Target, an EthD domain-containing protein from Exophiala mesophila: MTANPGTIALHVLYPRDETSTFNLEYYLSTHMALAEKAWKEHGLLTYNVIEAPDPKSPYSIATFLTWEARGESGMDGVMAGFASELGKALAEDVPNFSNRTPAVVVGPVKASNSV

Starting nanobody: DVQLVESGGGLVQAGGSLRVSCAASGRTGGIAAMGWFRQAPGKEREFVAAIISSDGSTYYADSVKGRFTISRDSAKNTVYLQMNSLKPEDTAVYYCAAKRYDFDDLLYEEEVYHYWGQGTQVTVSS

Predicted structure:
Amino acid sequence: MTANPGTIALHVLYPRDETSTFNLEYYLSTHMALAEKAWKEHGLLTYNVIEAPDPKSPYSIATFLTWEARGESGMDGVMAGFASELGKALAEDVPNFSNRTPAVVVGPVKASNSV
Amino acid sequence: DVQLVESGGGLVQAGGSLRVSCAASGRTGGIAAMGWFRQAPGKEREFVAAIISSDGSTYYADSVKGRFTISRDSAKNTVYLQMNSLKPEDTAVYYCAAKRYDFDDLLYEEEVYHYWGQGTQVTVSS
């Protein structure tokens, strides 16, 4: 089983609290469609969106994306995606579906395995 | 859209102090961090300081740590950079920047800041 050294994981988590709001329908139909368009050329491979079932969970929505690693650091694709014109449009779109700042973890995948 | 407007730049003698401000307007809800970058003549733009919206944590480039203080007035959507003990190498255009994604480990990377002001000149005479 080989590690997957050619991929970057990007995890985007939307906080939940007493006053948080999230429009999942818009997110799935509009925001994620824009994300596919914006980031495919920069190496976006896959994404999964989950909704936390427990209302006490500190995050309501989480999106787990994978990217081709590019450049010497591996990070050139995901960073170019953030800096692109459409990537900026994605950031500007956040208030249209969420009133919270998403938390983000990004980095090289260090191990993966199929069982 | 978020608009960022810097003010407070100017000429100051070495050893002096200066405070620059950045006022944010527009759809400012959901901004994860605001910060300052600077660009000296002939150099690439570099990170100076940032403040995290959620908990007020502050971060500084090594070259300014102990001399500069970033602070926030959340009621006015304004961020300040107090610059003390100024040196000629602090001469630069200072840019305010903001981002919507909260990645603490990428605070110094311009690529993750989506909103930028036009900059304010700070000149430190020797």
């Amino acid at each position: 089983m080989t590690a997957n050294p050619g991929t970057i994981a990007l995890h985007v988590l939307y906080p939940r609290d007493e006053t948080s709001t999230f429009n999942l329908e818009y997110y799935l139909s509009t925001h994620m469609a824009l994300a596919e368009k914006a980031w495919k050329e920069h190496g976006l491979l896959t994404y999964n969106v989950i909704e936390a079932p427990d209302p006490k969970s500190p995050y309501s929505i989480a999106t787990f994306l994978t990217w081709e690693a590019r450049g010497e650091s591996g990070m050139d694709g995901v960073m170019a995606g953030f800096a692109s014109e459409l990537g900026k449009a994605l950031a500007e779109d956040v208030p249209n579906f969420s009133n919270r700042t998403p938390a983000v973890v990004v980095g090289p995948v260090k191990a993966s395995n199929s069982v | 859209d978020v608009q960022l407007v810097e003010s407070g730049g100017g000429l100051v003698q070495a050893g002096g102090s200066l405070r620059v401000s950045c006022a944010a307007s527009g759809r400012t809800g959901g901004i994860a961090a605001m910060g300052w970058f600077r660009q000296a003549p002939g150099k690439e733009r570099e990170f100076v300081a940032a403040i995290i919206s959620s908990d007020g944590s502050t971060y500084y480039a090594d070259s300014v740590k102990g001399r500069f203080t970033i602070s926030r007035d959340s009621a006015k959507n304004t961020v300040y950079l107090q610059m003390n003990s100024l040196k000629p190498e602090d001469t630069a255009v200072y840019y305010c920047a903001a981002k919507r994604y909260d990645f603490d480990d990428l605070l110094y990377e311009e690529e993750v800041y989506h909103y930028w002001g036009q900059g304010t000149q700070v000149t430190v005479s020797s």

The site combines helical target residues (M79, F82, A83, K88, A91, E92, P95, N96), a loop (T101, P102) and a strand (V104, V106). The nanobody meets it mainly through CDR3, with help from CDR1. Numbering runs sequentially along each chain, and residues are the binder's unless marked as the target's. All structures and outcomes here are computed, not measured. Each mutant is built on and compared with the template, the best design so far.

Problem: What does Y115->N do at the end of CDR3?

Solution: The modelled interaction gets stronger, and this mutant becomes the template. Tyrosine lies against target E92, whereas asparagine hydrogen-bonds to it. R100 gains a salt bridge to that glutamate, and H114 trades its hydrogen bond with the target's F82 backbone for one with E92. The smaller residue may let its neighbours gather around the acid.

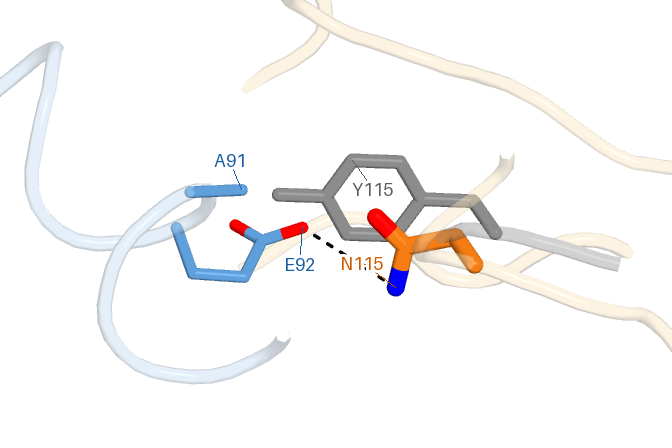
Y115->N near target A91 and E92, with the old side chain gray, the new one orange and target residues blue. The close-ups each come from a single predicted structure, whose polar contacts are dashed; the discussion ignores those that don't recur across predictions.

Problem: How does R27->H fare in CDR1?

Solution: It ranks far worse. Arginine rests on target P95 and hydrogen-bonds to N96, while the mutant has no reliable placement. Histidine, shorter and mostly uncharged, probably cannot match that reach.

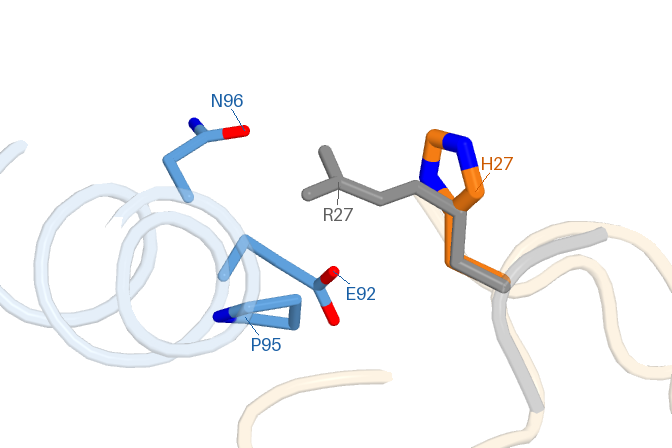
R27->H near target E92, P95 and N96.

Problem: What follows from G30->Y/E111->M, in CDR1 and CDR3?

Solution: Binding is predicted to diminish sharply. Glycine's backbone hydrogen bond to target T101 gives way to tyrosine contacts with P95 and N99, and V112 leaves target F82. Methionine touches target M79 and A83 just as glutamate does, so suspicion falls on position 30, though neither substitution is tested alone.

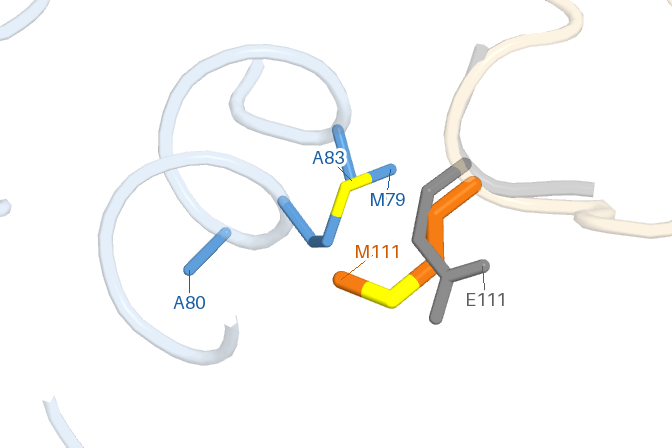
E111->M near target M79, A80 and A83.

Problem: How does CDR3 respond to Y101->N/D102->L?

Solution: The mutant is much less likely to bind, by the model, and finds no dependable pose. In the template, Y101 packs against target A91, P102 and V104 and hydrogen-bonds to the A91 backbone. D102 pairs backbone to backbone with target P102 and V104. Leucine could in principle keep that pairing, so the missing ring is the likelier cause.

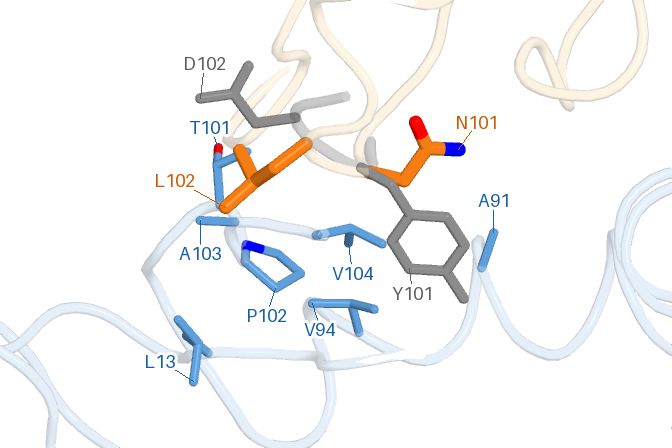
Y101->N/D102->L laid onto the template's pose, near target A91, P102 and V104.

Problem: What happens with G30->V/Y101->D/E111->G/V112->L, spanning CDR1 and CDR3?

Solution: It underperforms badly in silico, with no trustworthy pose. Aspartate would put a charge on the nonpolar patch Y101 covers, and glycine has no side chain for target M79 and A83. G30's bond to target T101 and V112's contact with target F82 are also at stake, so blame cannot be assigned.

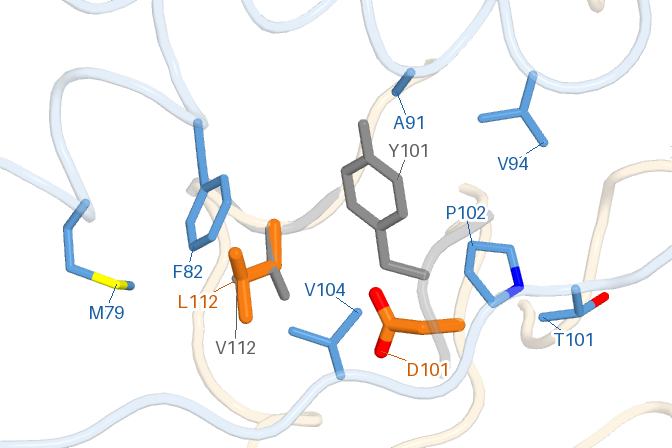
Y101->D and V112->L laid onto the template's pose, near target M79, F82, A91 and V104.

Problem: And G30->S/Y101->L?

Solution: This pair ranks much worse, and its placement is uncertain. Leucine is hydrophobic but lacks tyrosine's flat ring and hydroxyl, while serine may restrict the backbone that meets target T101. Either could be responsible.

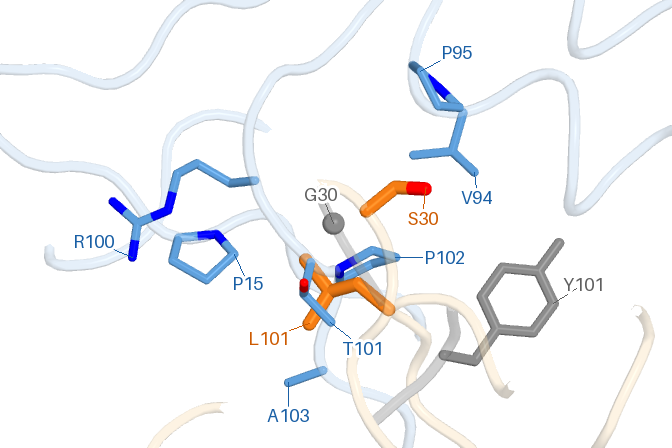
G30->S/Y101->L laid onto the template's pose, near target P95, T101 and P102.

Problem: What is the effect of A32->M/R100->Y, in CDR1 and CDR3?

Solution: Predicted binding falls steeply, and no convincing pose emerges. A32 only grazes target T101, whereas R100 lies along target E92 and P95 and forms a salt bridge with E92. Tyrosine cannot supply that charge, though methionine's bulk may also matter.

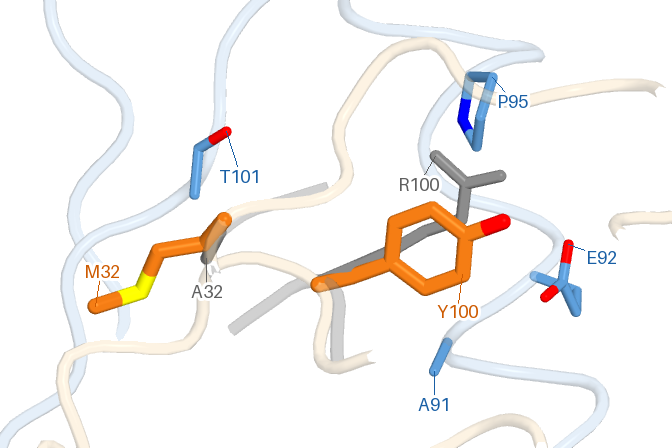
A32->M/R100->Y laid onto the template's pose, near target E92, P95 and T101.

Problem: Where does L106->Y/N115->V in CDR3 lead?

Solution: It outperforms the template in silico and replaces it. Tyrosine keeps leucine's contacts with target M79 and V106 and extends to M75, plausibly because a broad ring suits flexible methionines. Valine merely brushes target E92, but D1 now touches that residue and R27 gains a salt bridge and a bond to its backbone. E109 leaves target M79, and V112 leaves target F82. The credit cannot be divided, but asparagine's hydrogen bond appears dispensable.

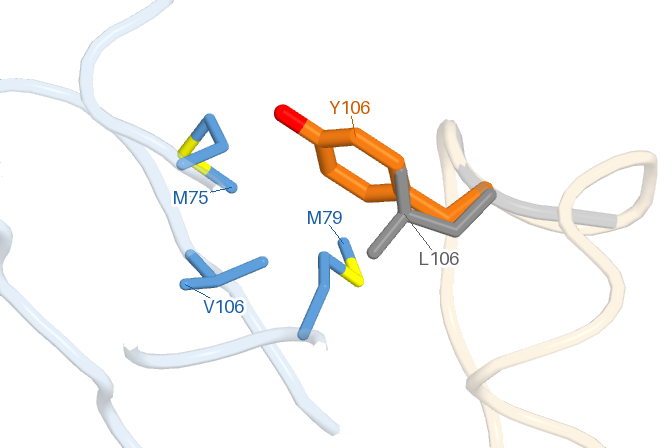
L106->Y near target M75, M79 and V106.

Problem: What comes of G29->F/I52->R, in CDR1 and CDR2?

Solution: The pair is predicted to boost binding and is carried forward. Phenylalanine settles against target N99, where glycine has no steady contact, while D1 loses its packing on target E92. Neither residue at 52 holds a lasting contact. The added ring is the visible explanation, but an indirect effect of arginine remains possible.

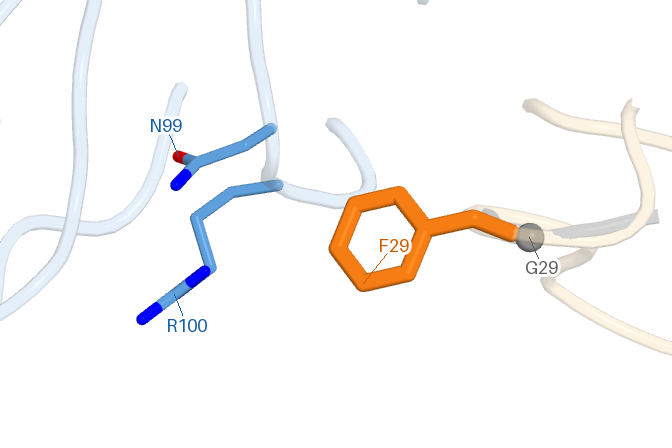
G29->F near target N99 and R100.

Problem: How does R100->Y/F103->Y rank?

Solution: Far worse, and without a credible pose. The charge pairing with target E92 is again removed. F103 sits against target F82, V104 and V106, where an added hydroxyl might lack a partner. Both substitutions could contribute.

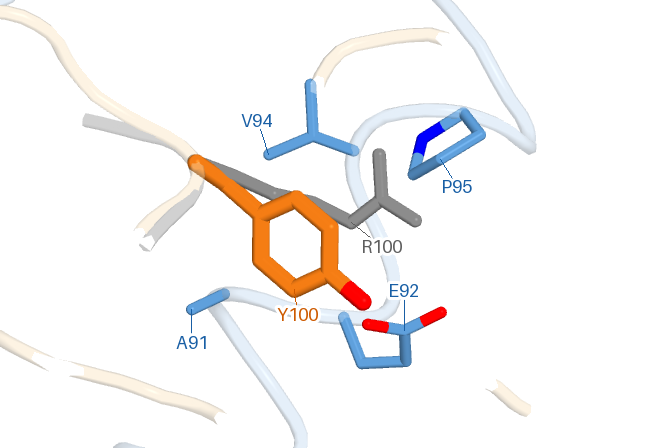
R100->Y laid onto the template's pose, near target A91, E92, V94 and P95.

Problem: What about F103->V alone?

Solution: The modelled interaction gets much weaker. Valine keeps target V104 but loses F82 and V106, and V112's new contact with target F82 does not compensate. This patch seems to need a large hydrophobic side chain.

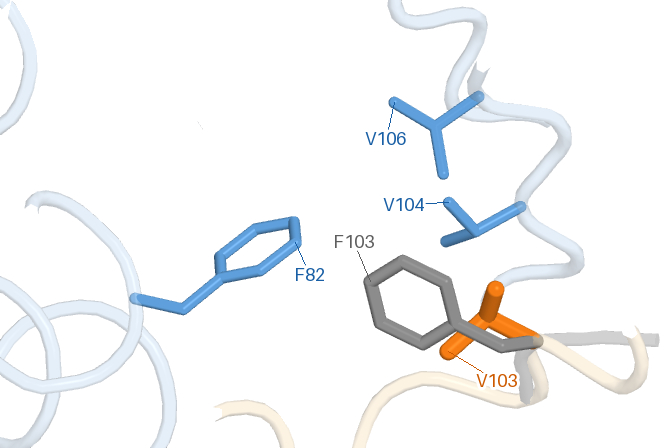
F103->V near target F82, V104 and V106.

Problem: What does E109->Y do in CDR3?

Solution: The ranking is essentially unchanged, and the template stays. Neither side chain touches the target consistently, which probably explains the indifference.

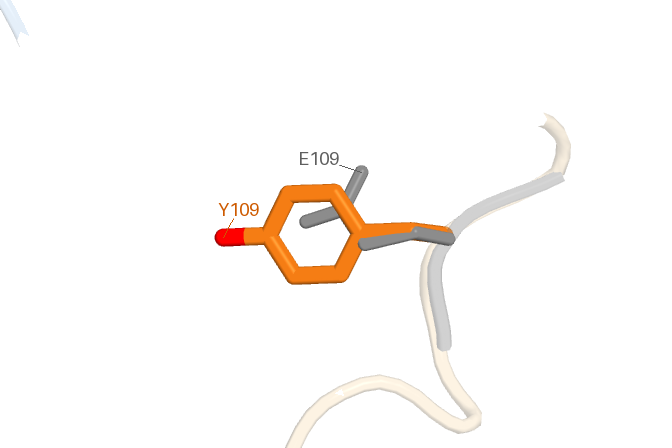
E109->Y, with no target residue close enough to draw.

Problem: And K99->A/Y108->D/E109->Y/V112->I, all in CDR3?

Solution: This mutant is more likely to bind, by the model, and becomes the template. Y109 now reaches target M79, and isoleucine keeps the contact valine makes there. Positions 99 and 108 have no steady target contact before or after. Since E109->Y alone is neutral, its companions may reshape the loop to bring the ring in.

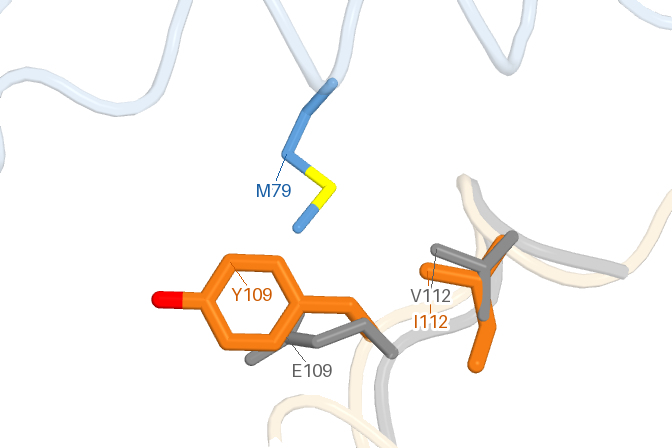
V112->I and E109->Y near target M79.

Problem: How does H114->N compare in CDR3?

Solution: It performs about the same in silico and is not kept. Like histidine, asparagine touches target K88 and A91 and hydrogen-bonds to E92. It packs less on E92 but bonds to the K88 backbone, while Y101 gains target V12. Either polar side chain seems adequate.

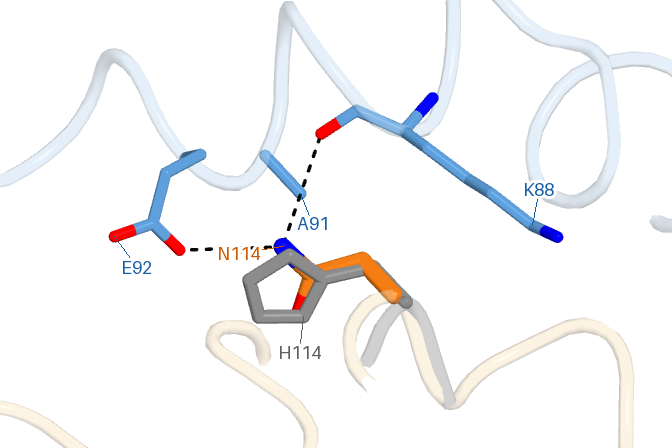
H114->N near target K88, A91 and E92.

Problem: What results from Y101->V/Y109->T?

Solution: The mutant ranks far below the template. Of Y101's target partners F82, A91, P102 and V104, valine retains only V104. Threonine scarcely reaches target M79, and R27 loses its salt bridge. Every replacement of Y101 accompanies a large drop, suggesting its ring matters, although none is tested alone.

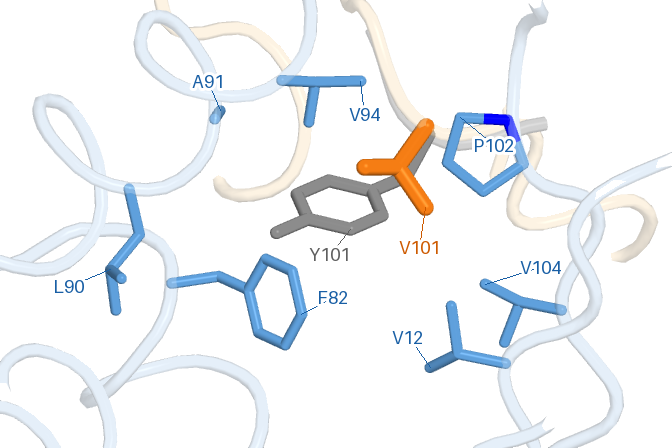
Y101->V near target F82, A91, P102 and V104.

Problem: What does F29->Y change in CDR1?

Solution: Predicted binding holds roughly level, so F29 stays. Tyrosine still packs on target N99 and adds hydrogen bonds to its backbone and to target R100. These bring no evident gain, perhaps because they only replace bonds to water.

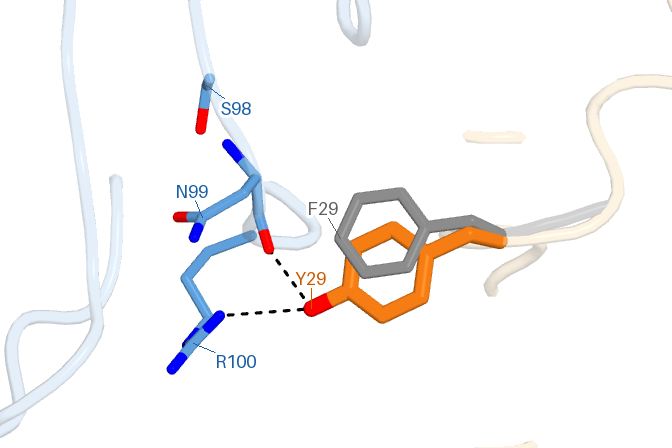
F29->Y near target S98, N99 and R100.

Problem: How does R27->T/H114->L fare?

Solution: The modelled interaction weakens greatly. Threonine loses arginine's hold on target E92, P95 and N96, and leucine keeps only target K88, giving up A91 and E92. R100's packing and D102's backbone bond to target P102 also go. New contacts from F29 to target P95 and Y109 to target S73 do not make up for this. Stripping polar partners from E92 plausibly loosens the wider interface.

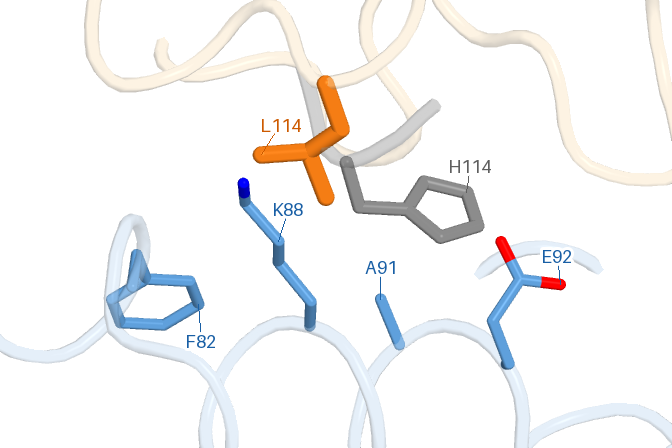
H114->L near target F82, K88, A91 and E92.

The best design overall carries G29->F/I52->R/K99->A/L106->Y/Y108->D/E109->Y/V112->I/Y115->V. It ranks far better than the start, and its interface is predicted with confidence.

Final nanobody: DVQLVESGGGLVQAGGSLRVSCAASGRTFGIAAMGWFRQAPGKEREFVAAIRSSDGSTYYADSVKGRFTISRDSAKNTVYLQMNSLKPEDTAVYYCAAARYDFDDYLDYEEIYHVWGQGTQVTVSS

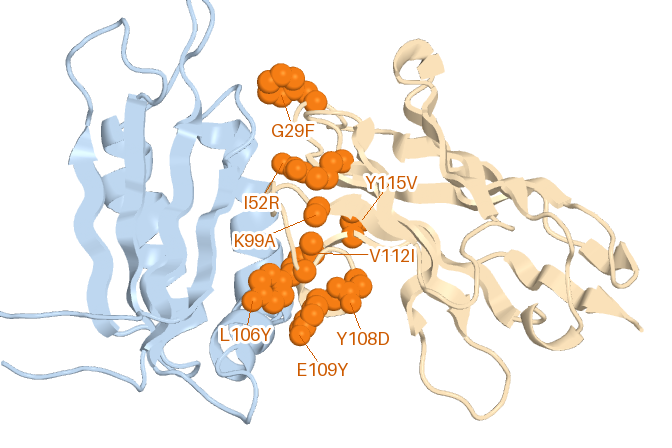
The final complex, with the target pale blue, the binder pale orange and side chains that differ from the start as orange spheres.

The predictions favor an aromatic core in CDR3: Y101 against target F82, A91, P102 and V104, and F103 against target F82, V104 and V106. Between them, D102 pairs with the target's backbone. Y106, Y109 and I112 extend the packing around target M79, though each arrives with other substitutions.

Around target E92 and P95, the predictions favor long, positive arginines at 27 and 100, with a hydrogen-bonding histidine or asparagine at 114. At the target's N99 to T101 loop, they favor phenylalanine or tyrosine at 29, and glycine at 30, whose replacements appear only in poorly ranked combinations. They disfavor shrinking the core rings or removing E92's positive partners, and extra hydrogen bonds at the rim do not by themselves promise better predicted binding.